# Mutating a nanobody against a probable 3-dehydroquinate synthase

The starting design was a nanobody that sat across a helix and a neighbouring strand of its target, a probable bacterial 3-dehydroquinate synthase. Every statement about binding here comes from prediction, as does every structure, and none was measured.

Target sequence: MAELTVGLGARSYPIRIERGCLDGVGDSLAELQVGNRYAIIVDDYVAGLYGDRLCASLTRAGIRFQLFSFPRGEENKNLTTFADLASRLARARFDRHDAIIALGGGVTGDLAGYLAASYMRGIPFVQVPTTLLSQVDSSVGGKTGVDIPEGKNLVGAFYQPKAVFIDPQVLETLAHEELLGGLAEVIKYGVIWD

Starting nanobody: QVQLVESGGGLVRPGGSLRLSCAASGSTFIFNEMGWYRQAPGKQRELVARIFRSGYTEYADSVKGRFTISRDNAKNAVYLQMNSLKPEDTAVYYCNAIRYYDTYDEYWGQGTQVTVSS

The predicted pose of the binder on its target:
């Protein structure tokens, strides 16, 4: 396992990179103790591909969780979806001691990150990205948000995750073109041949 | 009212086979996870096998290659095919089902006895 630390003082957080680490997220969260229970935010497409493996990992580690899916696509990265998810968290009685897991690509990362930044004026979140580009955006800038009819990403916040879990196997199956991007070379040098 | 009812337990000789069934009633939804746990006298309840809605499965090491879990989402049922049974498999077997979309609801059956003995 490779671990990088984003050095932001009090906002510093680990980036853990390992092939197959999707199956170990539960153990990592038990160690890190980011929250008392977790709301998994995931689009319906990614939920069908990787949702059960993530949930199995959490169950094995005794992590409490609930899953909140939303429709796939950029058209659903909006205030309507945001408000629906926030209401569902409130009905499930999620509080400031709980956390969010963002499982997915850029749409999910932006939306779930903004939800985390806003819900109860901020609750912790972790990222399990499924695309290379979402890893770059999440790890470097902490940008979160949604689209409005007048433009993309115009409503949002800067909000850093408490951890990022990168499984190169997930990246290999979803995003060949994204693996050819600049960050794929950085990940390869950092972790892949271990 | 969701209820899980197990069936298929009984007495079998070593090397024999049994098939456990568990049907859920009173549910209007498909469970995200269904599984089988067992508890032998004086021991803690342990996972035997679980199966997710997608068909993803997990098995305890002690039963891999001998037991097969399956589910029928239309019938809201889960099955455990137990082959090459050993005396060590003797236990009460419990059906378990979990819904974790928007909520977290966990259900248990009353258990069915499996005895592997000469």
């Amino acid at each position: 396992m490779a671990e990088l630390t984003v050095g932001l003082g009090a906002r510093s957080y680990p980036i853990r990179i390992e092939r197959g680490c999707l199956d170990g997220v539960g153990d990592s969260l038990a160690e890190l103790q980011v929250g008392n229970r977790y709301a998994i935010i995931v689009d319906d497409y990614v939920a069908g591909l990787y949702g059960d493996r993530l949930c199995a990992s959490l169950t094995r580690a005794g992590i409490r969780f609930q899953l909140f899916s939303f429709p796939r696509g950029e058209e659903n990265k909006n205030l309507t979806t945001f408000a629906d998810l926030a209401s569902r968290l409130a009905r499930a009685r999620f509080d400031r001691h709980d956390a969010i897991i963002a499982l997915g690509g850029g749409v999910t990362g932006d939306l779930a990150g903004y939800l985390a930044a806003s819900y109860m004026r901020g609750i912790p979140f972790v990222q399990v990205p499924t695309t290379l580009l979402s890893q770059v955006d999440s790890s470097v800038g902490g940008k979160t948000g949604v689209d409005i009819p007048e433009g993309k990403n115009l409503v949002g916040a800067f909000y850093q995750p408490k951890a990022v879990f990168i499984d190169p196997q997930v990246l290999e199956t979803l995003a060949h073109e994204e693996l050819l991007g600049g960050l794929a070379e950085v990940i390869k040098y950092g972790v892949i041949w271990d | 009212q969701v209820q899980l009812v197990e069936s298929g337990g009984g007495l079998v000789r070593p090397g024999g086979s049994l098939r456990l069934s568990c049907a859920a009633s009173g549910s209007t939804f498909i469970f995200n996870e269904m599984g089988w746990y067992r508890q032998a006298p004086g021991k803690q309840r342990e996972l035997v096998a679980r199966i997710f809605r997608s068909g993803y499965t997990e098995y305890a090491d002690s039963v891999k290659g001998r037991f097969t879990i399956s589910r029928d989402n239309a019938k809201n049922a889960v099955y455990l095919q137990m082959n090459s049974l050993k005396p060590e498999d003797t236990a009460v077997y419990y059906c378990n089902a979990i819904r974790y979309y928007d909520t977290y609801d966990e259900y248990w059956g009353q258990g069915t006895q499996v005895t592997v003995s000469s």

Positions are numbered sequentially along each chain, without an antibody numbering scheme.

The binder's CDR2 loop covered the helix. Binder R50 rested on target T59, while binder F52 and Y56 lay over target D52 and A56, with Y56 also reaching target R53. Binder S54 hydrogen-bonded to target D52, and binder E58 formed a salt bridge with target R60.

CDR3 followed the strand, where binder Y100 and D102 made backbone-to-backbone hydrogen bonds with target L67. Binder Y101 and Y104 leaned on target L67 and Q66, respectively.

## Y100K and D102Y

Introducing Y to K at position 100 and D to Y at position 102 into the binder sharply lowered its predicted affinity. Binder Y100 had packed against target C55, F65 and L67, and binder D102 had paired with target R88. The mutant could not be placed reliably. Losing either the ring or the acid could explain this, and the parent sequence was kept.

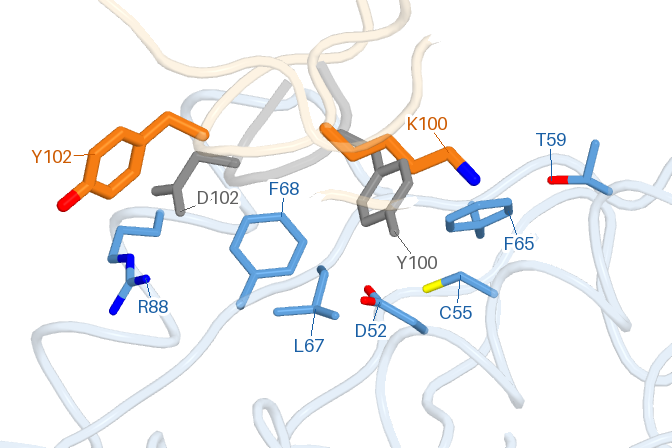
Y100K and D102Y overlaid on the parent pose near target C55, F65, L67 and R88, with old side chains gray, new ones orange and target residues blue. These views use one predicted model apiece and draw its polar contacts as dashes; the text counts only contacts that most of the models share.

## Y100W

For the binder in complex with the target, Y to W at position 100 was predicted to be roughly affinity-neutral. Tryptophan kept the packing on target C55, F65 and L67 and the backbone bond, but lost the hydrogen bond to target D52. This suggests that the aromatic surface mattered more than the hydroxyl. The parent sequence retained tyrosine.

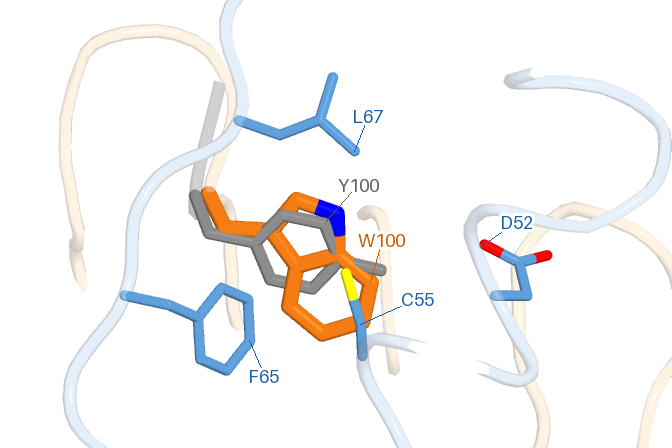
Y100W beside target D52, C55, F65 and L67.

## F52W, R53K and Y101I

With F to W at position 52, R to K at position 53 and Y to I at position 101, the binder was expected to bind more tightly. Binder W52 still covered target D52 and A56, binder K53 only grazed target D52, and binder I101 still met target L67. Binder Y56 and Y100 lost contacts with target D52. The larger indole may have covered the helix better, but no mutation was isolated. All three entered the parent sequence.

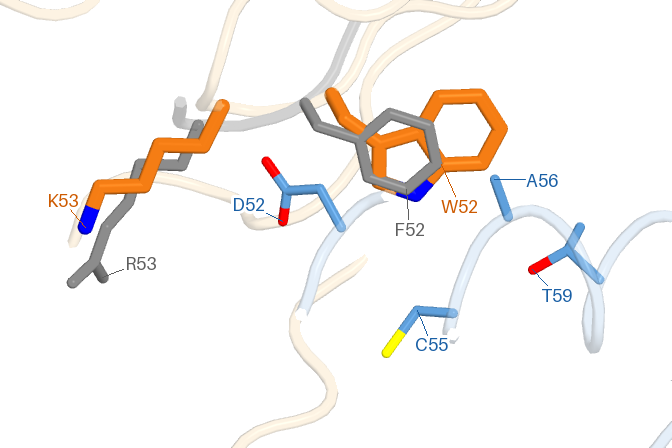
F52W and R53K beside target D52, C55, A56 and T59.

## S54D

What S to D at position 54 did, basically, was reduce predicted binding. The backbone hydrogen bond to target D52 survived, but the serine's side-chain bond gave way to two neighbouring carboxylates, which probably repelled each other. Serine stayed.

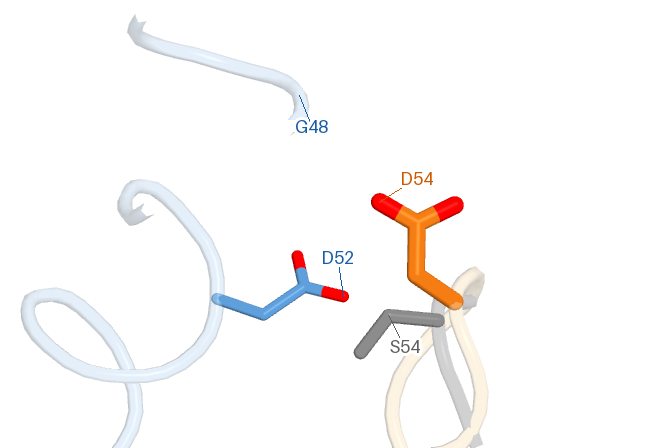
S54D beside target G48 and D52.

## Y56M, Y100E and Y104F

Introducing Y to M at position 56, Y to E at position 100 and Y to F at position 104 greatly lowered predicted affinity. The three tyrosines had touched target A56 and R60, the C55, F65 and L67 patch, and Q66, respectively. No dependable pose emerged, and the mutant was dropped. Placing a charge on that nonpolar patch is a plausible cause, though it was not tested alone.

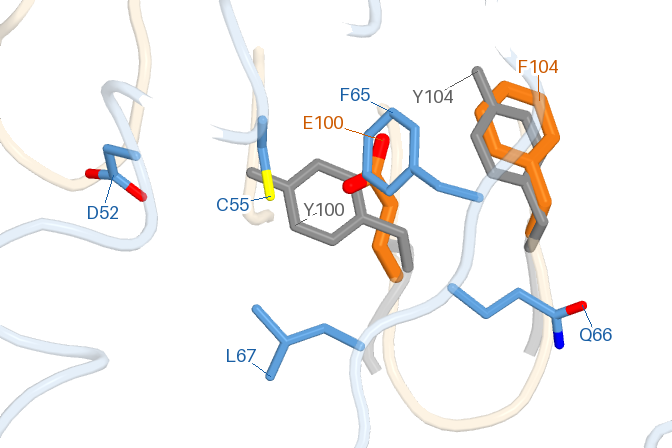
Y100E and Y104F overlaid on the parent pose near target C55, F65, Q66 and L67.

## R50L and E58K

In the modelled complex, R to L at position 50 with E to K at position 58 was an affinity-reducing change. Leucine scarcely reached target T59, where arginine had packed. Lysine replaced the salt bridge to target R60 with a like-charge encounter, probably an unfavourable exchange. Neither mutation was kept.

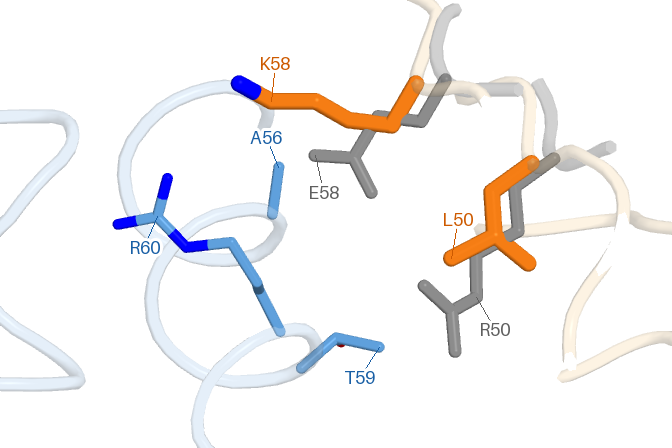
R50L and E58K beside target A56, T59 and R60.

## R50Q, W52Y and T103H

With R to Q at position 50, W to Y at position 52 and T to H at position 103, the binder was expected to bind much less tightly. Binder Q50 lost target T59, binder Y52 offered target D52 and A56 a smaller ring, and binder H103 only brushed target Q66. Binder I101 also came off target L67. The lost packing may have outweighed a regained hydrogen bond from binder Y100 to target D52. The parent sequence stood.

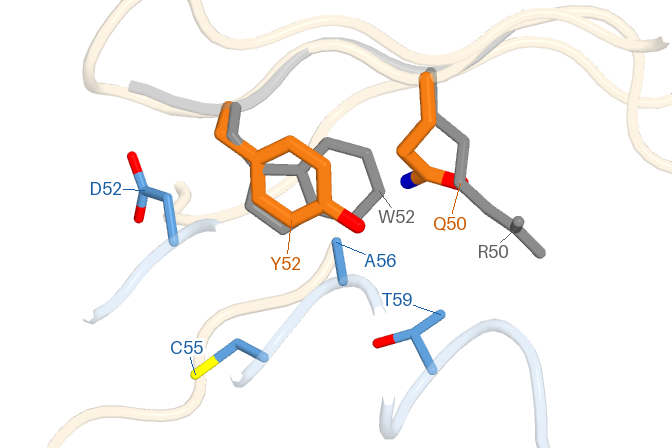
R50Q and W52Y beside target D52, C55, A56 and T59.

## E33L

The effect of E to L at position 33 was to boost predicted binding. This CDR1 glutamate had hardly touched target T59, leucine made no lasting contact, and binder R50 lost its packing on T59. The contacts therefore do not explain the gain, although removing a charge at the interface rim may have helped. Leucine was carried forward.

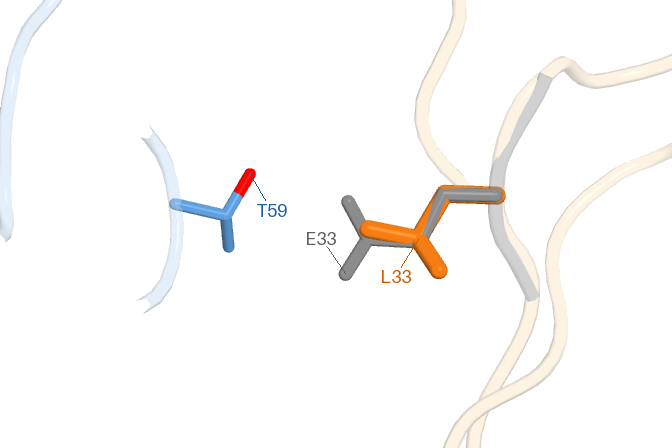
E33L near target T59.

## Y56L, D102T and Y104E

Introducing Y to L at position 56, D to T at position 102 and Y to E at position 104 lowered predicted affinity steeply and left no trustworthy pose. Binder Y56 had rested on target R53 and A56, while binder Y104 had only skimmed the strand. Threonine could not reproduce the salt bridge from binder D102 to target R88, which may have contributed. The mutant was set aside.

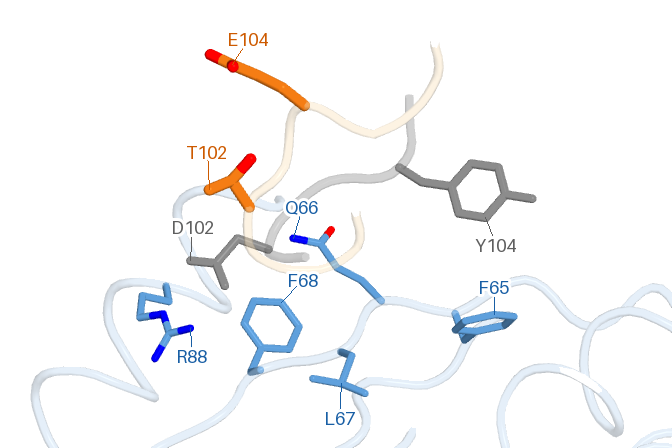
D102T and Y104E with target F65, Q66, L67, F68 and R88.

## Y56L and R99Y

For the bound nanobody, Y to L at position 56 with R to Y at position 99 was computed to be affinity-enhancing. Leucine packed on target D52 and R53 in place of R53 and A56, and binder Y104 settled onto target F65. Position 99 had no stable target contact before or after, so any contribution was probably indirect. Both mutations joined the parent sequence, and the result suggests that L56 was not the previous mutant's main problem.

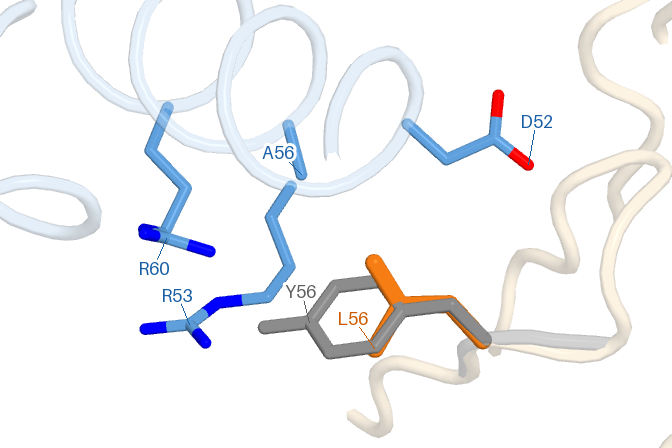
Y56L beside target D52, R53, A56 and R60.

## S54R and L56E

With S to R at position 54 and L to E at position 56, the binder was expected to bind less tightly. Arginine lay against target G48 and D52 but lost serine's side-chain hydrogen bond and formed no salt bridge. Glutamate made only glancing contact with the helix, and binder E58 lost its bridge to target R60. Charges that looked complementary apparently could not replace a close fit, and neither was kept.

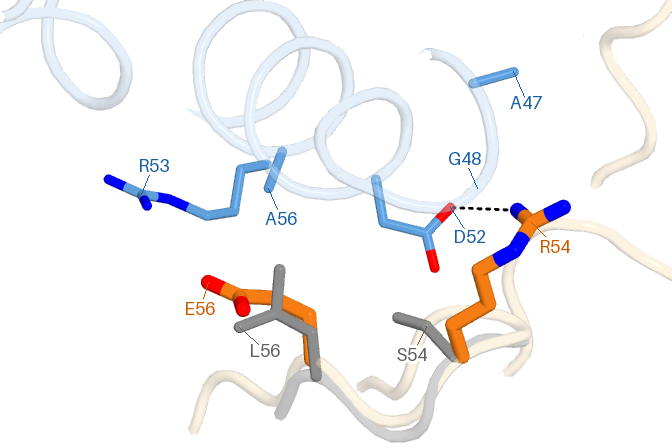
S54R and L56E beside target G48, D52, R53 and A56.

## W52F and Y104G

What W to F at position 52 and Y to G at position 104 did was reduce predicted binding. Phenylalanine touched target C55 instead of T59, and glycine traded packing on target F65 for a backbone bond to Q66. New contacts elsewhere, with target T59, D52 and A92, seemingly did not repay the lost aromatic surface. The parent sequence was unchanged.

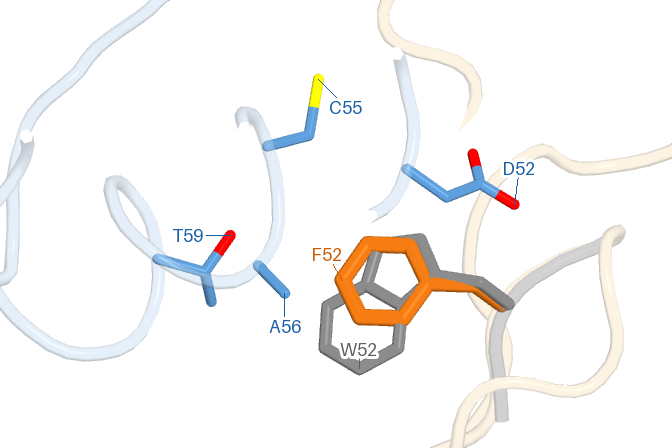
W52F beside target D52, C55, A56 and T59.

## W52Y, L56Y and Y104W

Introducing W to Y at position 52, L to Y at position 56 and Y to W at position 104 lowered modelled affinity. Binder Y52 reached target C55 but not T59, and binder positions 54 and 56 both stopped packing on target D52. Binder W104 added contact with target R64, so a poorer fit along the helix may have been the cost. The mutant was discarded.

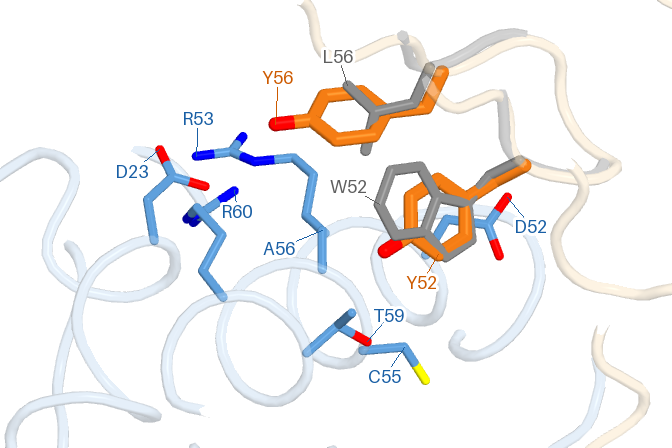
W52Y and L56Y beside target D52, R53, C55, A56 and T59.

## L33Y, E58M and D102G

Together, L to Y at position 33, E to M at position 58 and D to G at position 102 were predicted to be strongly affinity-reducing. The mutant had no reliable placement and was not kept. It lacked the acids that had paired with target R60 and R88, a likely burden, though added bulk near target T59 or a more flexible CDR3 could also have mattered.

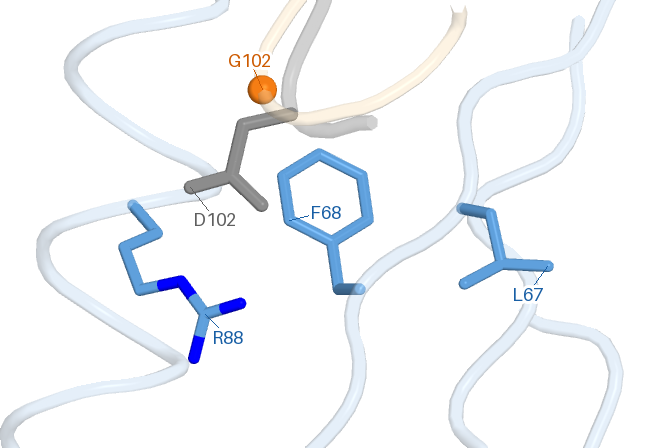
D102G overlaid on the parent pose near target L67, F68 and R88.

## K53S, I101Y and Y104N

With K to S at position 53, I to Y at position 101 and Y to N at position 104, weaker binding was expected. Binder S53 remained peripheral, and binder Y101 reached target S69 as well as L67. Asparagine bonded to the backbone of target F65 and touched Q66, but the ring packing on F65 disappeared, and binder Y100 lost target C55. Those nonpolar losses may have dominated. The parent sequence stayed.

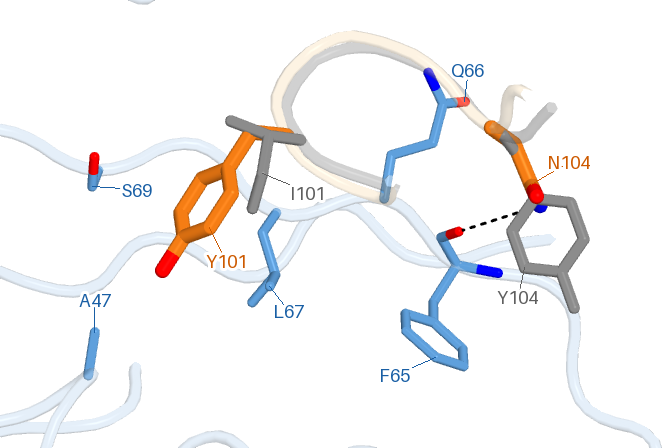
I101Y and Y104N beside target F65, Q66, L67 and S69.

## E58G, Y100W and T103I

Basically, E to G at position 58, Y to W at position 100 and T to I at position 103 cut predicted binding severely. Glycine abolished the bridge to target R60, tryptophan no longer packed on target L67, and isoleucine merely grazed target Q66. Binder Y104 shifted from target F65 to Q66. Since W100 alone had been tolerated in an earlier parent sequence, the missing bridge is a reasonable suspect. None was kept.

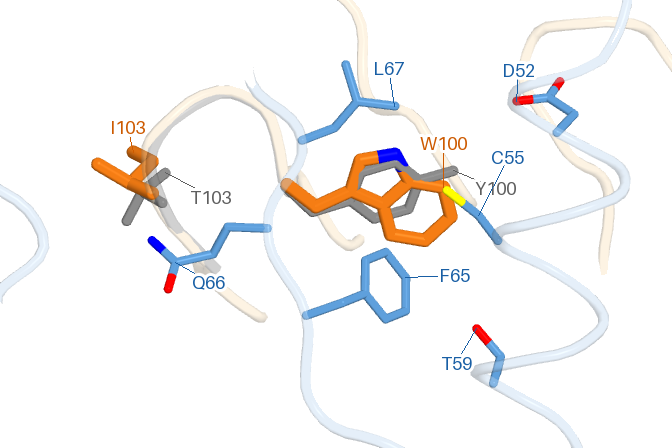
Y100W and T103I beside target C55, F65, Q66 and L67.

## W52S and D102V

Introducing W to S at position 52 and D to V at position 102 greatly lowered predicted affinity, and no convincing pose was found. Serine removed the ring over target D52, A56 and T59, while valine removed the charge facing target R88. Both halves of the interface probably suffered, and the parent sequence was retained.

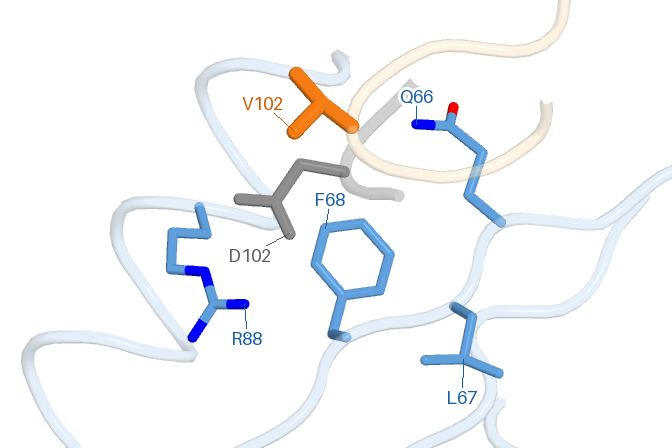
D102V with target Q66, L67, F68 and R88.

## The final design

The best design carried E to L at position 33, F to W at position 52, R to K at position 53, Y to L at position 56, R to Y at position 99 and Y to I at position 101. Its interface was modelled with confidence, and its predicted binding was far better than that of the starting design.

Final sequence: QVQLVESGGGLVRPGGSLRLSCAASGSTFIFNLMGWYRQAPGKQRELVARIWKSGLTEYADSVKGRFTISRDNAKNAVYLQMNSLKPEDTAVYYCNAIYYIDTYDEYWGQGTQVTVSS

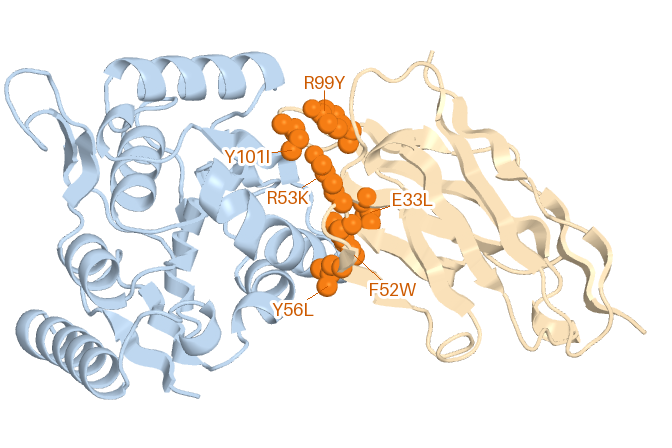
The final complex, with the target pale blue, the binder pale orange and side chains that differ from the start as orange spheres.

## What this target wants from a binder

Along the helix, the predictions favored tryptophan at binder position 52, spanning target D52, A56 and T59, with serine at 54 to hydrogen-bond to target D52 and leucine at 56 against target D52 and R53. Along the strand, they favored an aromatic residue at binder position 100 on target C55, F65 and L67, supported by isoleucine at 101, tyrosine at 104 and backbone pairing with target L67. Two binder acids, E58 and D102, matched target R60 and R88. At the rim, leucine was preferred to glutamate at binder position 33.

The predictions argued against like charges beside target D52 or R60, charged residues at binder position 100, smaller side chains at 52 and the loss of either acid. Only binder positions 33, 54 and 100 were mutated alone, so the other preferences, and the warning about charge at 100, are inferences from combined mutations.